# Fifteen Swaps Are Not Promised: An Antibody Against an HD Domain-Containing Protein

The target is an HD domain-containing protein from Sphingomonadales.

Target sequence: MTLTDPPGAALLDEAILLAIDAHRGQADKAGAPYILHPLRLMLAQPDMERRIAAVLHDVVEDGGVEIAALRERFGDAIADAVSALSRREDEDYDAFISRCAADPIARDVKRADLADNLDLSRLPEPTERDHRRADKYRRALSLLDTARG

Starting antibody, heavy and light variable domains, each chain numbered sequentially from 1: VH: EVQLQESGPSLVKPSQTLSLTCSVTGDSVTKRLYSWIRKFPGNKLEYMGYIDANGGTFYHPSLKSRISITRDTSKNQYYLQLNSVTTEDTATYYCASNNLIVWGAGTTVTVSS VL: DIVLTQSPATLSVTPGDSVSLSCRASQSIEMALHWYQQKSHESPRLLIKYVAFRLSGIPSRFSGSGSGTDFTLSINSVETEDFGMYFCQQSASLPYTFGGGTKLEIK

Co-folded model of the target and the binder:
């Protein structure tokens, strides 16, 4: 009996298609297609597991896809990472960041997510609220790195 | 939680304009793509079109001369306008989220003299 | 427009039976096939997106398979609340289109 893993390229293709579907017609704060954000996160990752988790990081919150379905198709590591990246109802933000830090895939994806959100150059006229949000993200990056212990 | 609710007339005369409103709560009408779908007698579903986060629209080619989908961001609503209706436009009309996860309850519109 | 052909038009079954509903596309839609349930006097309920990805709250007895032009919705051990209409829908090409539906009814 031979155990055969699915090809990594085929699984990444499926993850990208699912993310495109979840984010179709959605825009970021600058009016650009939202799908560009998870694609940038994916391209920042060094291996296939992190790329798949990165491109899928918002599909539970934005696409309504069940974590169990992700687990069935992509396996435990990716499903656990996406679960950690999905903020729970009424969860304290610092607690959410600490939860991401506890999963090595989610930690790396969240770091890229925060770095991408900190890039204010894509906003034509950053507001005072945009700068306060950036401060929140800088604090989250610090917390994420501290929790790596 | 995202919720959608259709409102508008249940009866429209032939040649008039059908106007429907979808009220959106739990999400911004400017964040995502929102759609109109209708179900004819006999259970045939037709995707009518959408308005996306930036206000861009798509219309079913068979409807494009008669249909308009617009929005009011201050009310968090989007609208269907269908001109020059005939009895063939009798259907239940639904509004739905961009990936068709959340649907309104539907509103039945009869086009009759 | 991409035509989706569902078969059979009607399935009469007893609770506990396992069933498969077919959807065939007039051209390849790769994996862009979605399944809905609609009960009398209700709006459509999305069950499965992109062939196989069950939505939150959908029972695990629902599963999907296929690719290209041939797709299947399977219901393992049908329950009484499962009776109603089932539609497939494609998102590969605008306008999006729906199949004609399969009615699942009690024998």
């Amino acid at each position: 009996m031979t155990l055969t893993d699915p090809p990594g390229a085929a699984l990444l293709d499926e993850a990208i298609l699912l993310a495109i579907d979840a984010h179709r017609g959605q825009a970021d704060k600058a009016g650009a297609p939202y799908i560009l954000h998870p694609l940038r996160l994916m391209l920042a990752q060094p291996d296939m597991e992190r790329r798949i988790a990165a491109v899928l990081h918002d599909v539970v919150e934005d696409g309504g896809v069940e974590i169990a379905a992700l687990r069935e198709r992509f396996g435990d590591a990716i499903a656990d990472a996406v679960s950690a990246l999905s903020r729970r109802e009424d969860e304290d933000y610092d607690a959410f960041i600490s939860r991401c830090a506890a999963d090595p895939i989610a930690r790396d994806v969240k770091r890229a997510d925060l770095a991408d959100n900190l890039d204010l150059s894509r906003l034509p006229e950053p507001t005072e609220r945009d700068h306060r949000r950036a401060d929140k993200y800088r604090r989250a990056l610090s917390l994420l790195d501290t929790a790596r212990g | 939680e995202v919720q959608l609710q259709e409102s508008g007339p249940s009866l429209v005369k032939p040649s008039q304009t059908l106007s429907l409103t979808c009220s959106v709560t739990g999400d911004s009408v400017t964040k995502r793509l929102y759609s109109w779908i209708r179900k004819f007698p006999g259970n045939k579903l037709e995707y009518m079109g959408y308005i996306d986060a930036n206000g861009g629209t798509f219309y079913h080619p068979s409807l494009k001369s008669r249909i308009s989908i617009t929005r009011d961001t201050s009310k968090n609503q989007y609208y269907l306008q269908l001109n020059s209706v005939t009895t063939e436009d009798t259907a239940t009309y639904y509004c739905a989220s961009n990936n068709l996860i959340v649907w309104g309850a539907g509103t039945t519109v009869t086009v009759s003299s | 427009d991409i035509v989706l052909t569902q078969s059979p038009a009607t399935l009469s079954v007893t609770p506990g039976d396992s069933v498969s509903l077919s959807c065939r596309a007039s051209q390849s839609i790769e994996m862009a096939l979605h399944w809905y349930q609609q009960k009398s006097h209700e709006s459509p309920r999305l069950l499965i997106k992109y062939v196989a990805f069950r939505l939150s709250g959908i029972p695990s007895r629902f599963s999907g398979s296929g690719s290209g032009t041939d797709f299947t919705l399977s219901i393992n051990s049908v329950e009484t609340e499962d009776f109603g209409m089932y539609f497939c829908q494609q998102s590969a090409s605008l306008p999006y289109t729906f199949g004609g539906g399969t009615k699942l009814e009690i024998k």

Every structure here is computed, and each verdict on binding is derived from how the interface looks in those predicted models, not from any measurement.

## Light-chain CDR-L2 and heavy-chain CDR-H3

Problem: The starting design is the running best. In light-chain CDR-L2, swap two neighbours together, L55R/S56D. What happens to predicted binding?

Solution: The candidate is predicted to bind much more weakly, so the running best stays as it was. Before the swap, light-chain Leu55 packs against target Gly64, while Ser56 bonds to the backbone of Gly64 through both its side chain and its own backbone. Afterwards the model cannot place either residue reliably. Putting a charge where Leu55 made a nonpolar contact may be part of the trouble, but the two swaps are not separated.

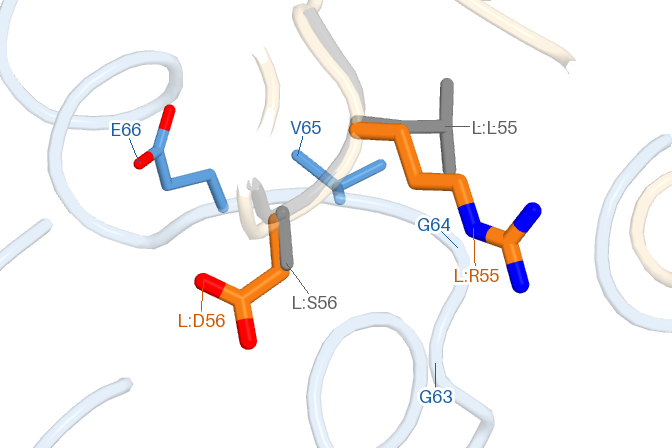
Close-up of light-chain L55R/S56D, old side chains gray and new ones orange, with target Gly63, Gly64, Val65 and Glu66 in blue. Each close-up shows one of several predicted models, with close polar atoms joined by dashes; some don't hold up in repeat predictions, and the text doesn't count them.

Problem: Turn to the heavy chain, in the middle of CDR-H3, and make the single swap N99R. Does a long, positively charged side chain help here?

Solution: Predicted affinity falls sharply, and the swap is dropped. Heavy-chain Asn99 makes only light contact with target Asp21, Ala22, Asp62 and Gly63, and with arginine the model no longer settles on a dependable interface. Two aspartates nearby might seem to invite a positive charge, so the likelier obstacle is the size of the side chain.

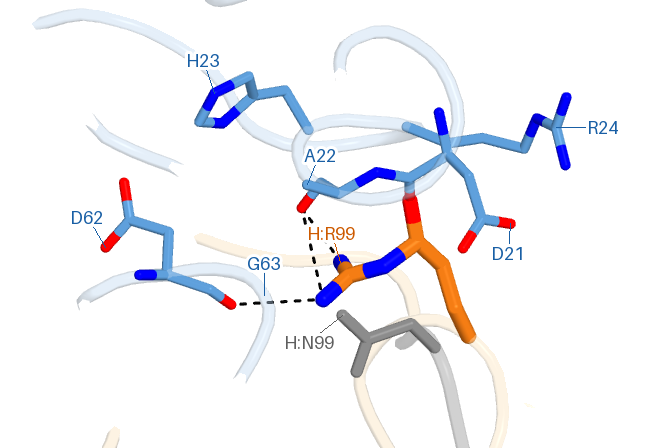
Close-up of heavy-chain N99R with target Asp21, Ala22, His23, Arg24, Asp62 and Gly63.

## Heavy-chain CDR-H2 and CDR-H3

Problem: Combine a swap in CDR-H2 with one in CDR-H3, heavy-chain A53Y/I101L. How does this candidate compare with the running best?

Solution: It is predicted to impair binding severely, and the running best is unchanged. Heavy-chain Ala53 pairs backbone to backbone with target Gly25 and packs on Gln26 and Ala27; Ile101 packs on Gly63. Neither replacement has a trustworthy position in the new model. Tyrosine is far bulkier than alanine and may crowd this close contact, whereas leucine is about the size of isoleucine. Still, the pair was tried only together, so the blame cannot be assigned.

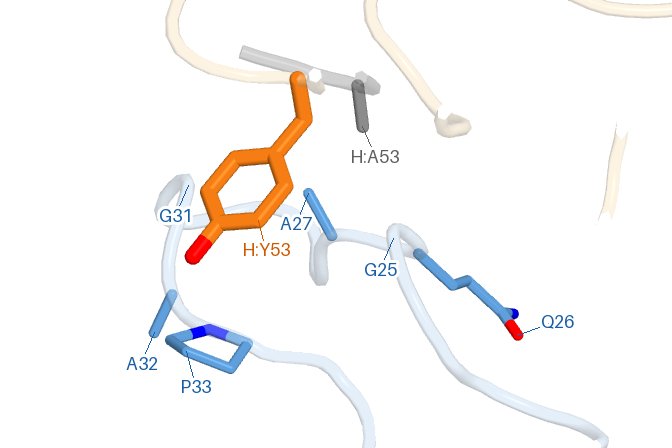
Close-up of heavy-chain A53Y with target Gly25, Gln26, Ala27, Gly31, Ala32 and Pro33.

Problem: Return to heavy-chain position 99 and try lysine, N99K. Is it any different from arginine?

Solution: The swap is predicted to diminish binding by a wide margin, and it is not kept. The light contacts of Asn99 with target Asp21, Ala22, Asp62 and Gly63 give way to a model without a convincing arrangement. Lysine, like arginine, is long and charged, which fits the inference that this spot has little room for such a side chain.

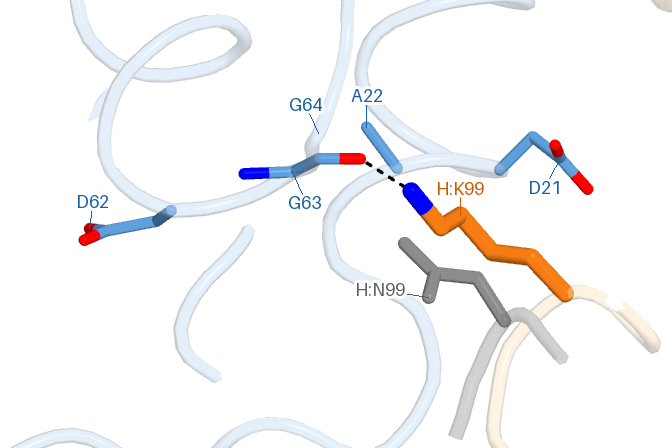
Close-up of heavy-chain N99K with target Asp21, Ala22, Asp62, Gly63 and Gly64.

## Light-chain CDR-L2, its framework edge and CDR-L3

Problem: Go back to light-chain position 56 in CDR-L2, now alone, with S56R. What does arginine do in place of serine?

Solution: The candidate is predicted to bind more tightly and becomes the running best. The backbone pairing with target Gly64 survives. The serine side chain's own hydrogen bond to the Gly64 backbone is lost, but the arginine side chain makes one to the backbone of Val60 instead. Its greater length probably allows that new reach.

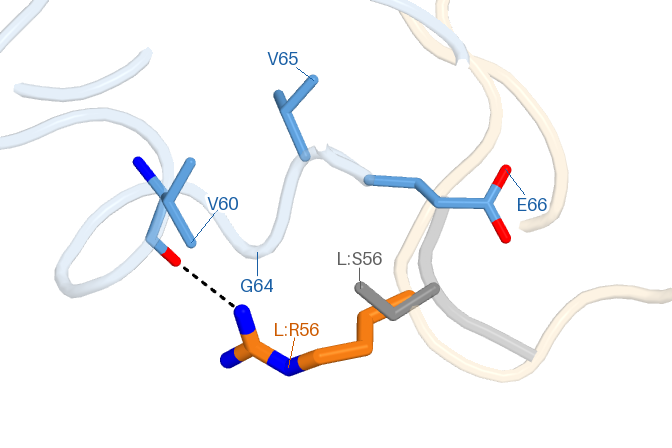
Close-up of light-chain S56R with target Val60, Gly64, Val65 and Glu66.

Problem: With Arg56 in place, make one swap in each chain: heavy-chain T30Y in CDR-H1 and light-chain K49Q, in the framework just before CDR-L2. What is the combined effect?

Solution: Predicted affinity drops a long way, and both swaps are discarded. Heavy-chain Thr30 only grazes target Ala27, whereas light-chain Lys49 forms a salt bridge with Asp21. The new model leaves both positions unresolved. Glutamine is neutral and cannot replace that salt bridge, a plausible cause, although tyrosine at position 30 may contribute too.

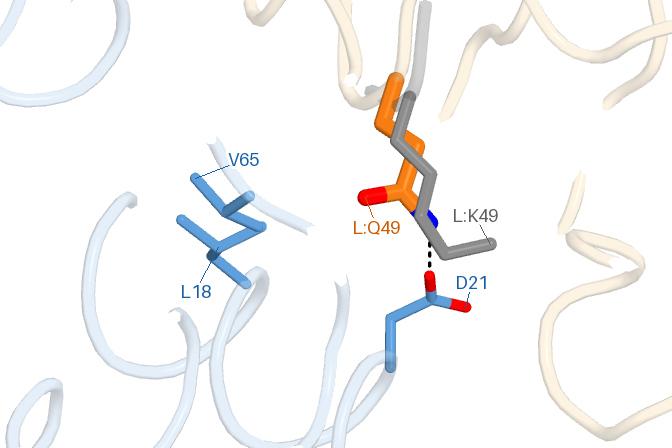
Close-up of light-chain K49Q with target Leu18, Asp21 and Val65.

Problem: In light-chain CDR-L3, exchange one aromatic residue for another, Y96W. Does the larger ring matter?

Solution: Predicted binding is about the same, so the running best keeps its tyrosine. Light-chain Tyr96 hydrogen-bonds to target Arg24; Trp96 packs against that same arginine. One kind of contact seems to make up for the other.

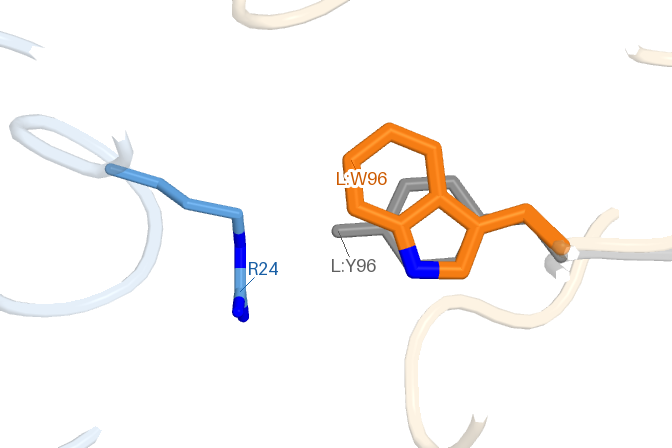
Close-up of light-chain Y96W with target Arg24.

## Heavy-chain CDR-H3 and light-chain CDR-L2

Problem: Repeat heavy-chain N99K, this time on a running best that carries light-chain Arg56. Does the new background change the answer?

Solution: No: the candidate is again predicted to bind far more weakly, and the running best stands. Here Asn99 has a side-chain hydrogen bond to the backbone of target Asp21, and the lysine version yields no interface the model supports. As before, a long charged side chain is probably a poor substitute for a compact polar one.

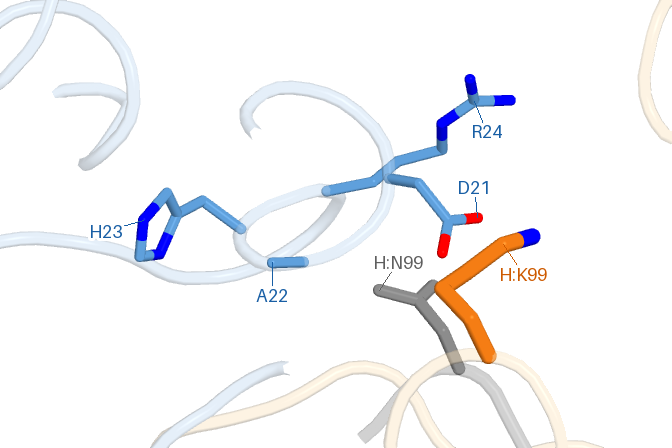
Close-up of heavy-chain N99K with target Asp21, Ala22, His23 and Arg24.

Problem: Light-chain position 52, in CDR-L2, holds a small alanine. What follows from A52F?

Solution: This swap is predicted to improve binding, and it is carried forward. Ala52 has no lasting contact with the target; Phe52 packs on target Arg73. Elsewhere, light-chain Met31 gains packing on Glu14, while heavy-chain Arg32 loses packing on Gln26. The large aromatic ring likely helps by covering part of the arginine that alanine is too small to reach.

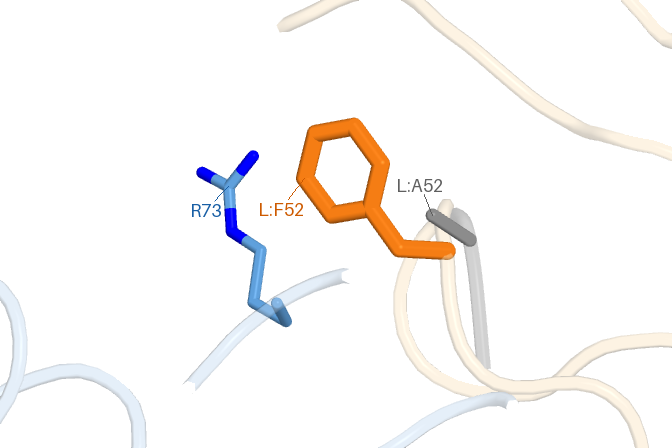
Close-up of light-chain A52F with target Arg73.

## Heavy-chain CDR-H1 and CDR-H3

Problem: In heavy-chain CDR-H1, shorten a charged residue with K31S. Is the lysine side chain needed?

Solution: Predicted affinity falls, and Lys31 stays in the running best. Yet the backbone pairing between position 31 and target Ala27 is present before and after, and heavy-chain Arg32 even gains packing on Gln26. The contacts do not explain the loss.

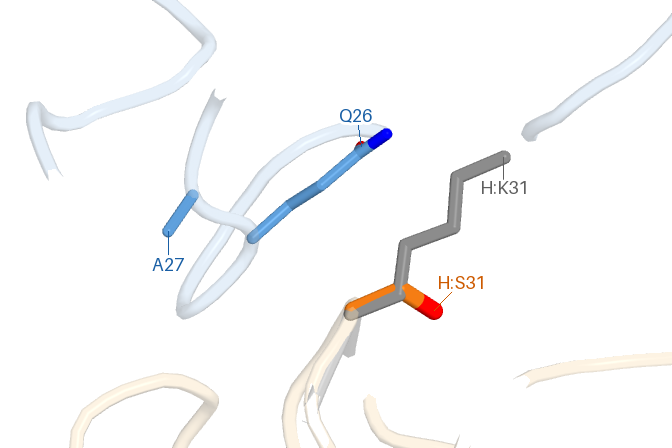
Close-up of heavy-chain K31S with target Gln26 and Ala27.

Problem: Near the end of heavy-chain CDR-H3, strip a side chain away altogether with I101G. What does the interface make of that?

Solution: The candidate is predicted to bind more tightly and takes over as the running best. Ile101 gives up its packing on target Gly63, and Gly101 has no steady contact of its own. In exchange, heavy-chain Asp52 packs on Gly25, and Asn99 packs on Ala22 and hydrogen-bonds to the backbone of Arg24; the backbone bond from Lys31 to Ala27 is lost. Removing bulk at 101 may let its neighbours sit better.

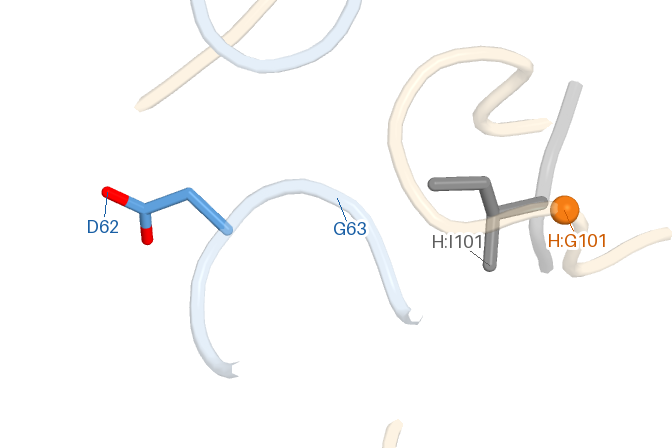
Close-up of heavy-chain I101G with target Asp62 and Gly63.

## Light-chain CDR-L1 and heavy-chain CDR-H1

Problem: In light-chain CDR-L1, replace one nonpolar side chain with another, M31I. Which does the target prefer?

Solution: Neither, as far as the prediction can tell: binding is modelled as roughly equal, and methionine remains. Met31 packs on target Glu14, and Ile31 packs on Glu14 and Leu17. The two side chains are similar in polarity, which suits a near tie.

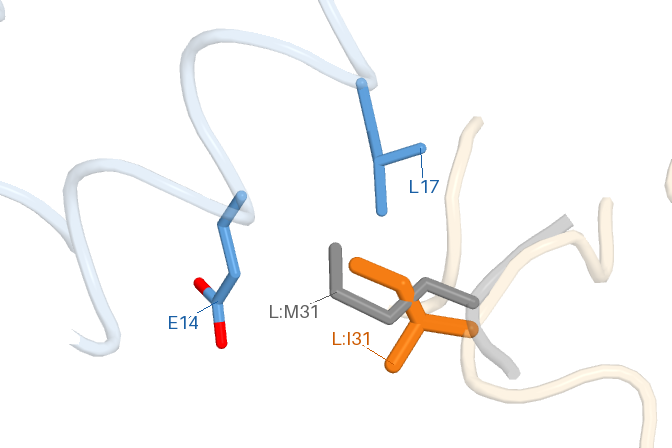
Close-up of light-chain M31I with target Glu14 and Leu17.

Problem: In heavy-chain CDR-H1, enlarge a nonpolar residue with L33W. Does more surface bring more binding?

Solution: The swap is predicted to impair binding, so Leu33 is retained. Leu33 packs on target Arg24 and Gly25. Trp33 keeps both contacts and adds a side-chain hydrogen bond to the backbone of Arg24, while heavy-chain Asn99 trades packing on Ala22 for a hydrogen bond to its backbone. These contacts alone do not account for the loss; tryptophan's extra bulk may carry a cost they do not show.

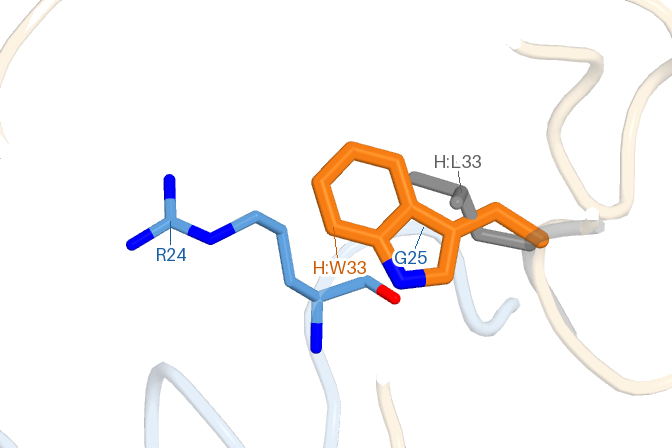
Close-up of heavy-chain L33W with target Arg24 and Gly25.

Problem: Next door, remove a positive charge with heavy-chain R32Y. Can an aromatic residue stand in?

Solution: Predicted affinity hardly moves, and the running best keeps arginine. Arg32 forms a salt bridge with target Asp62; Tyr32 packs on that aspartate instead. Around it, the Lys31 backbone bonds to Gln26, Leu100 packs on Gly63, and Asn99 exchanges a hydrogen bond to the backbone of Asp21 for one to that of Ala22. The new contacts may offset the lost charge pairing.

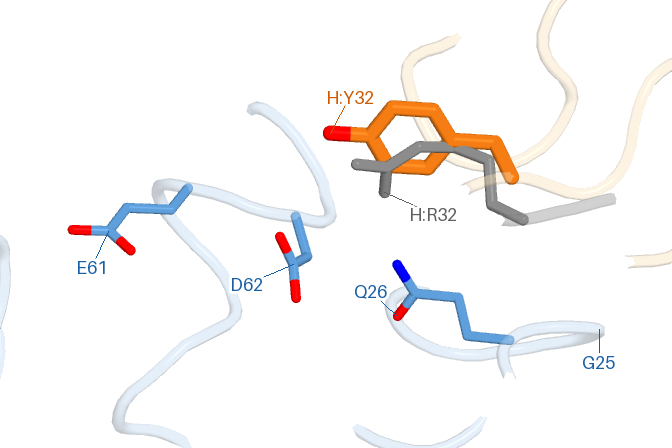
Close-up of heavy-chain R32Y with target Gly25, Gln26, Glu61 and Asp62.

## Light-chain CDR-L2 and CDR-L3

Problem: Swap one residue in each of two light-chain loops, Y50N/S91K. What do a smaller polar residue and a new positive charge do together?

Solution: Together they are predicted to boost binding, and the candidate becomes the running best. Tyr50 packs on target Leu17 and Asp21, while Asn50 packs on Leu18. Ser91 has only slight contact with Asp21 and Arg24; Lys91 forms a salt bridge with Asp21, despite lying near the like charge of Arg24. Light-chain Tyr96 gains a hydrogen bond to Arg24, heavy-chain Leu100 packs on Gly63, and light-chain Lys49 loses packing on Asp21. The new charge pairing is a reasonable explanation, but the swaps were not tested apart.

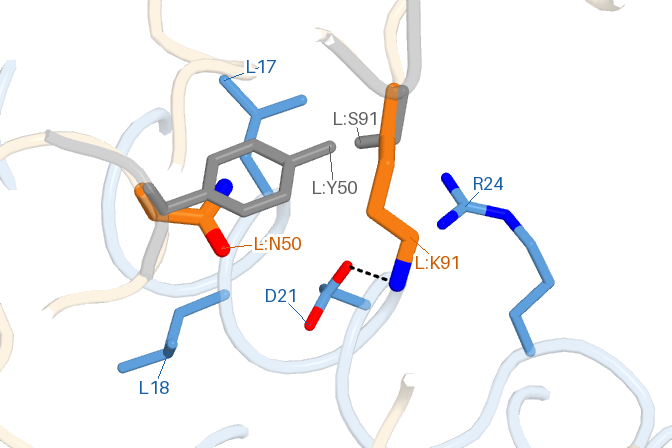
Close-up of light-chain Y50N/S91K with target Leu17, Leu18, Asp21 and Arg24.

This last candidate is the overall best, predicted to bind much more tightly than the starting design. It carries heavy-chain I101G and light-chain S56R, A52F, Y50N and S91K.

Final design: VH: EVQLQESGPSLVKPSQTLSLTCSVTGDSVTKRLYSWIRKFPGNKLEYMGYIDANGGTFYHPSLKSRISITRDTSKNQYYLQLNSVTTEDTATYYCASNNLGVWGAGTTVTVSS VL: DIVLTQSPATLSVTPGDSVSLSCRASQSIEMALHWYQQKSHESPRLLIKNVFFRLRGIPSRFSGSGSGTDFTLSINSVETEDFGMYFCQQKASLPYTFGGGTKLEIK

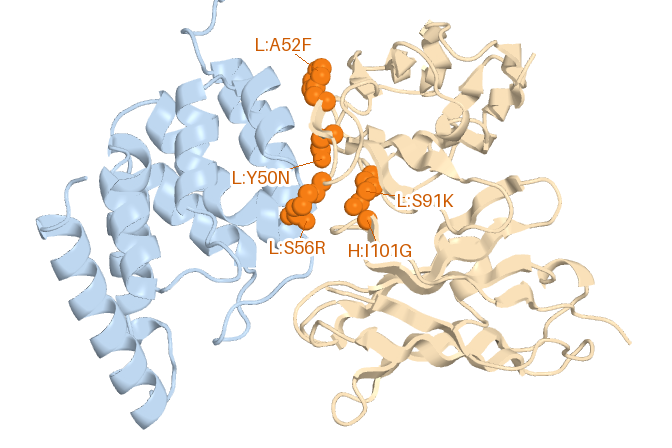
The whole final complex, with the target pale blue, the binder pale orange, and the side chains that differ from the start shown as orange spheres.

## What this target wants from a binder

The predictions favor a light chain that brings positive charge to the target's acidic residues. Lys49 and Lys91 both pair with target Asp21, and Arg54 pairs with Glu66 and Glu72. Losing Lys49 coincided with a large predicted loss, though another swap came with it; Lys91 arrived alongside Asn50, so its own share is unknown; Arg54 was never varied.

CDR-L2 also favors arginine at 56, which reaches the Val60 backbone, and an aromatic residue at 52 to cover Arg73. Phe53, also untested, packs on a largely nonpolar patch that includes Leu18, Ala69, Leu70 and Phe74. At light-chain 31 either nonpolar residue tried will do, and at 96 either tyrosine or tryptophan.

On the heavy chain, the predictions favor compact residues close to the target. Asn99 should stay small and polar: lysine failed there on two backgrounds and arginine on one. Glycine suits 101, and leucine is preferred to tryptophan at 33. Position 32 accepts arginine or tyrosine beside Asp62, and lysine is favored over serine at 31 for reasons the contacts leave open.

What to avoid, then, is long charged side chains at heavy-chain 99 and, more tentatively, bulk at heavy-chain 53 or the L55R/S56D pair in CDR-L2, since those swaps were only tried in combination. A nearby opposite charge is not enough by itself: the side chain must also fit.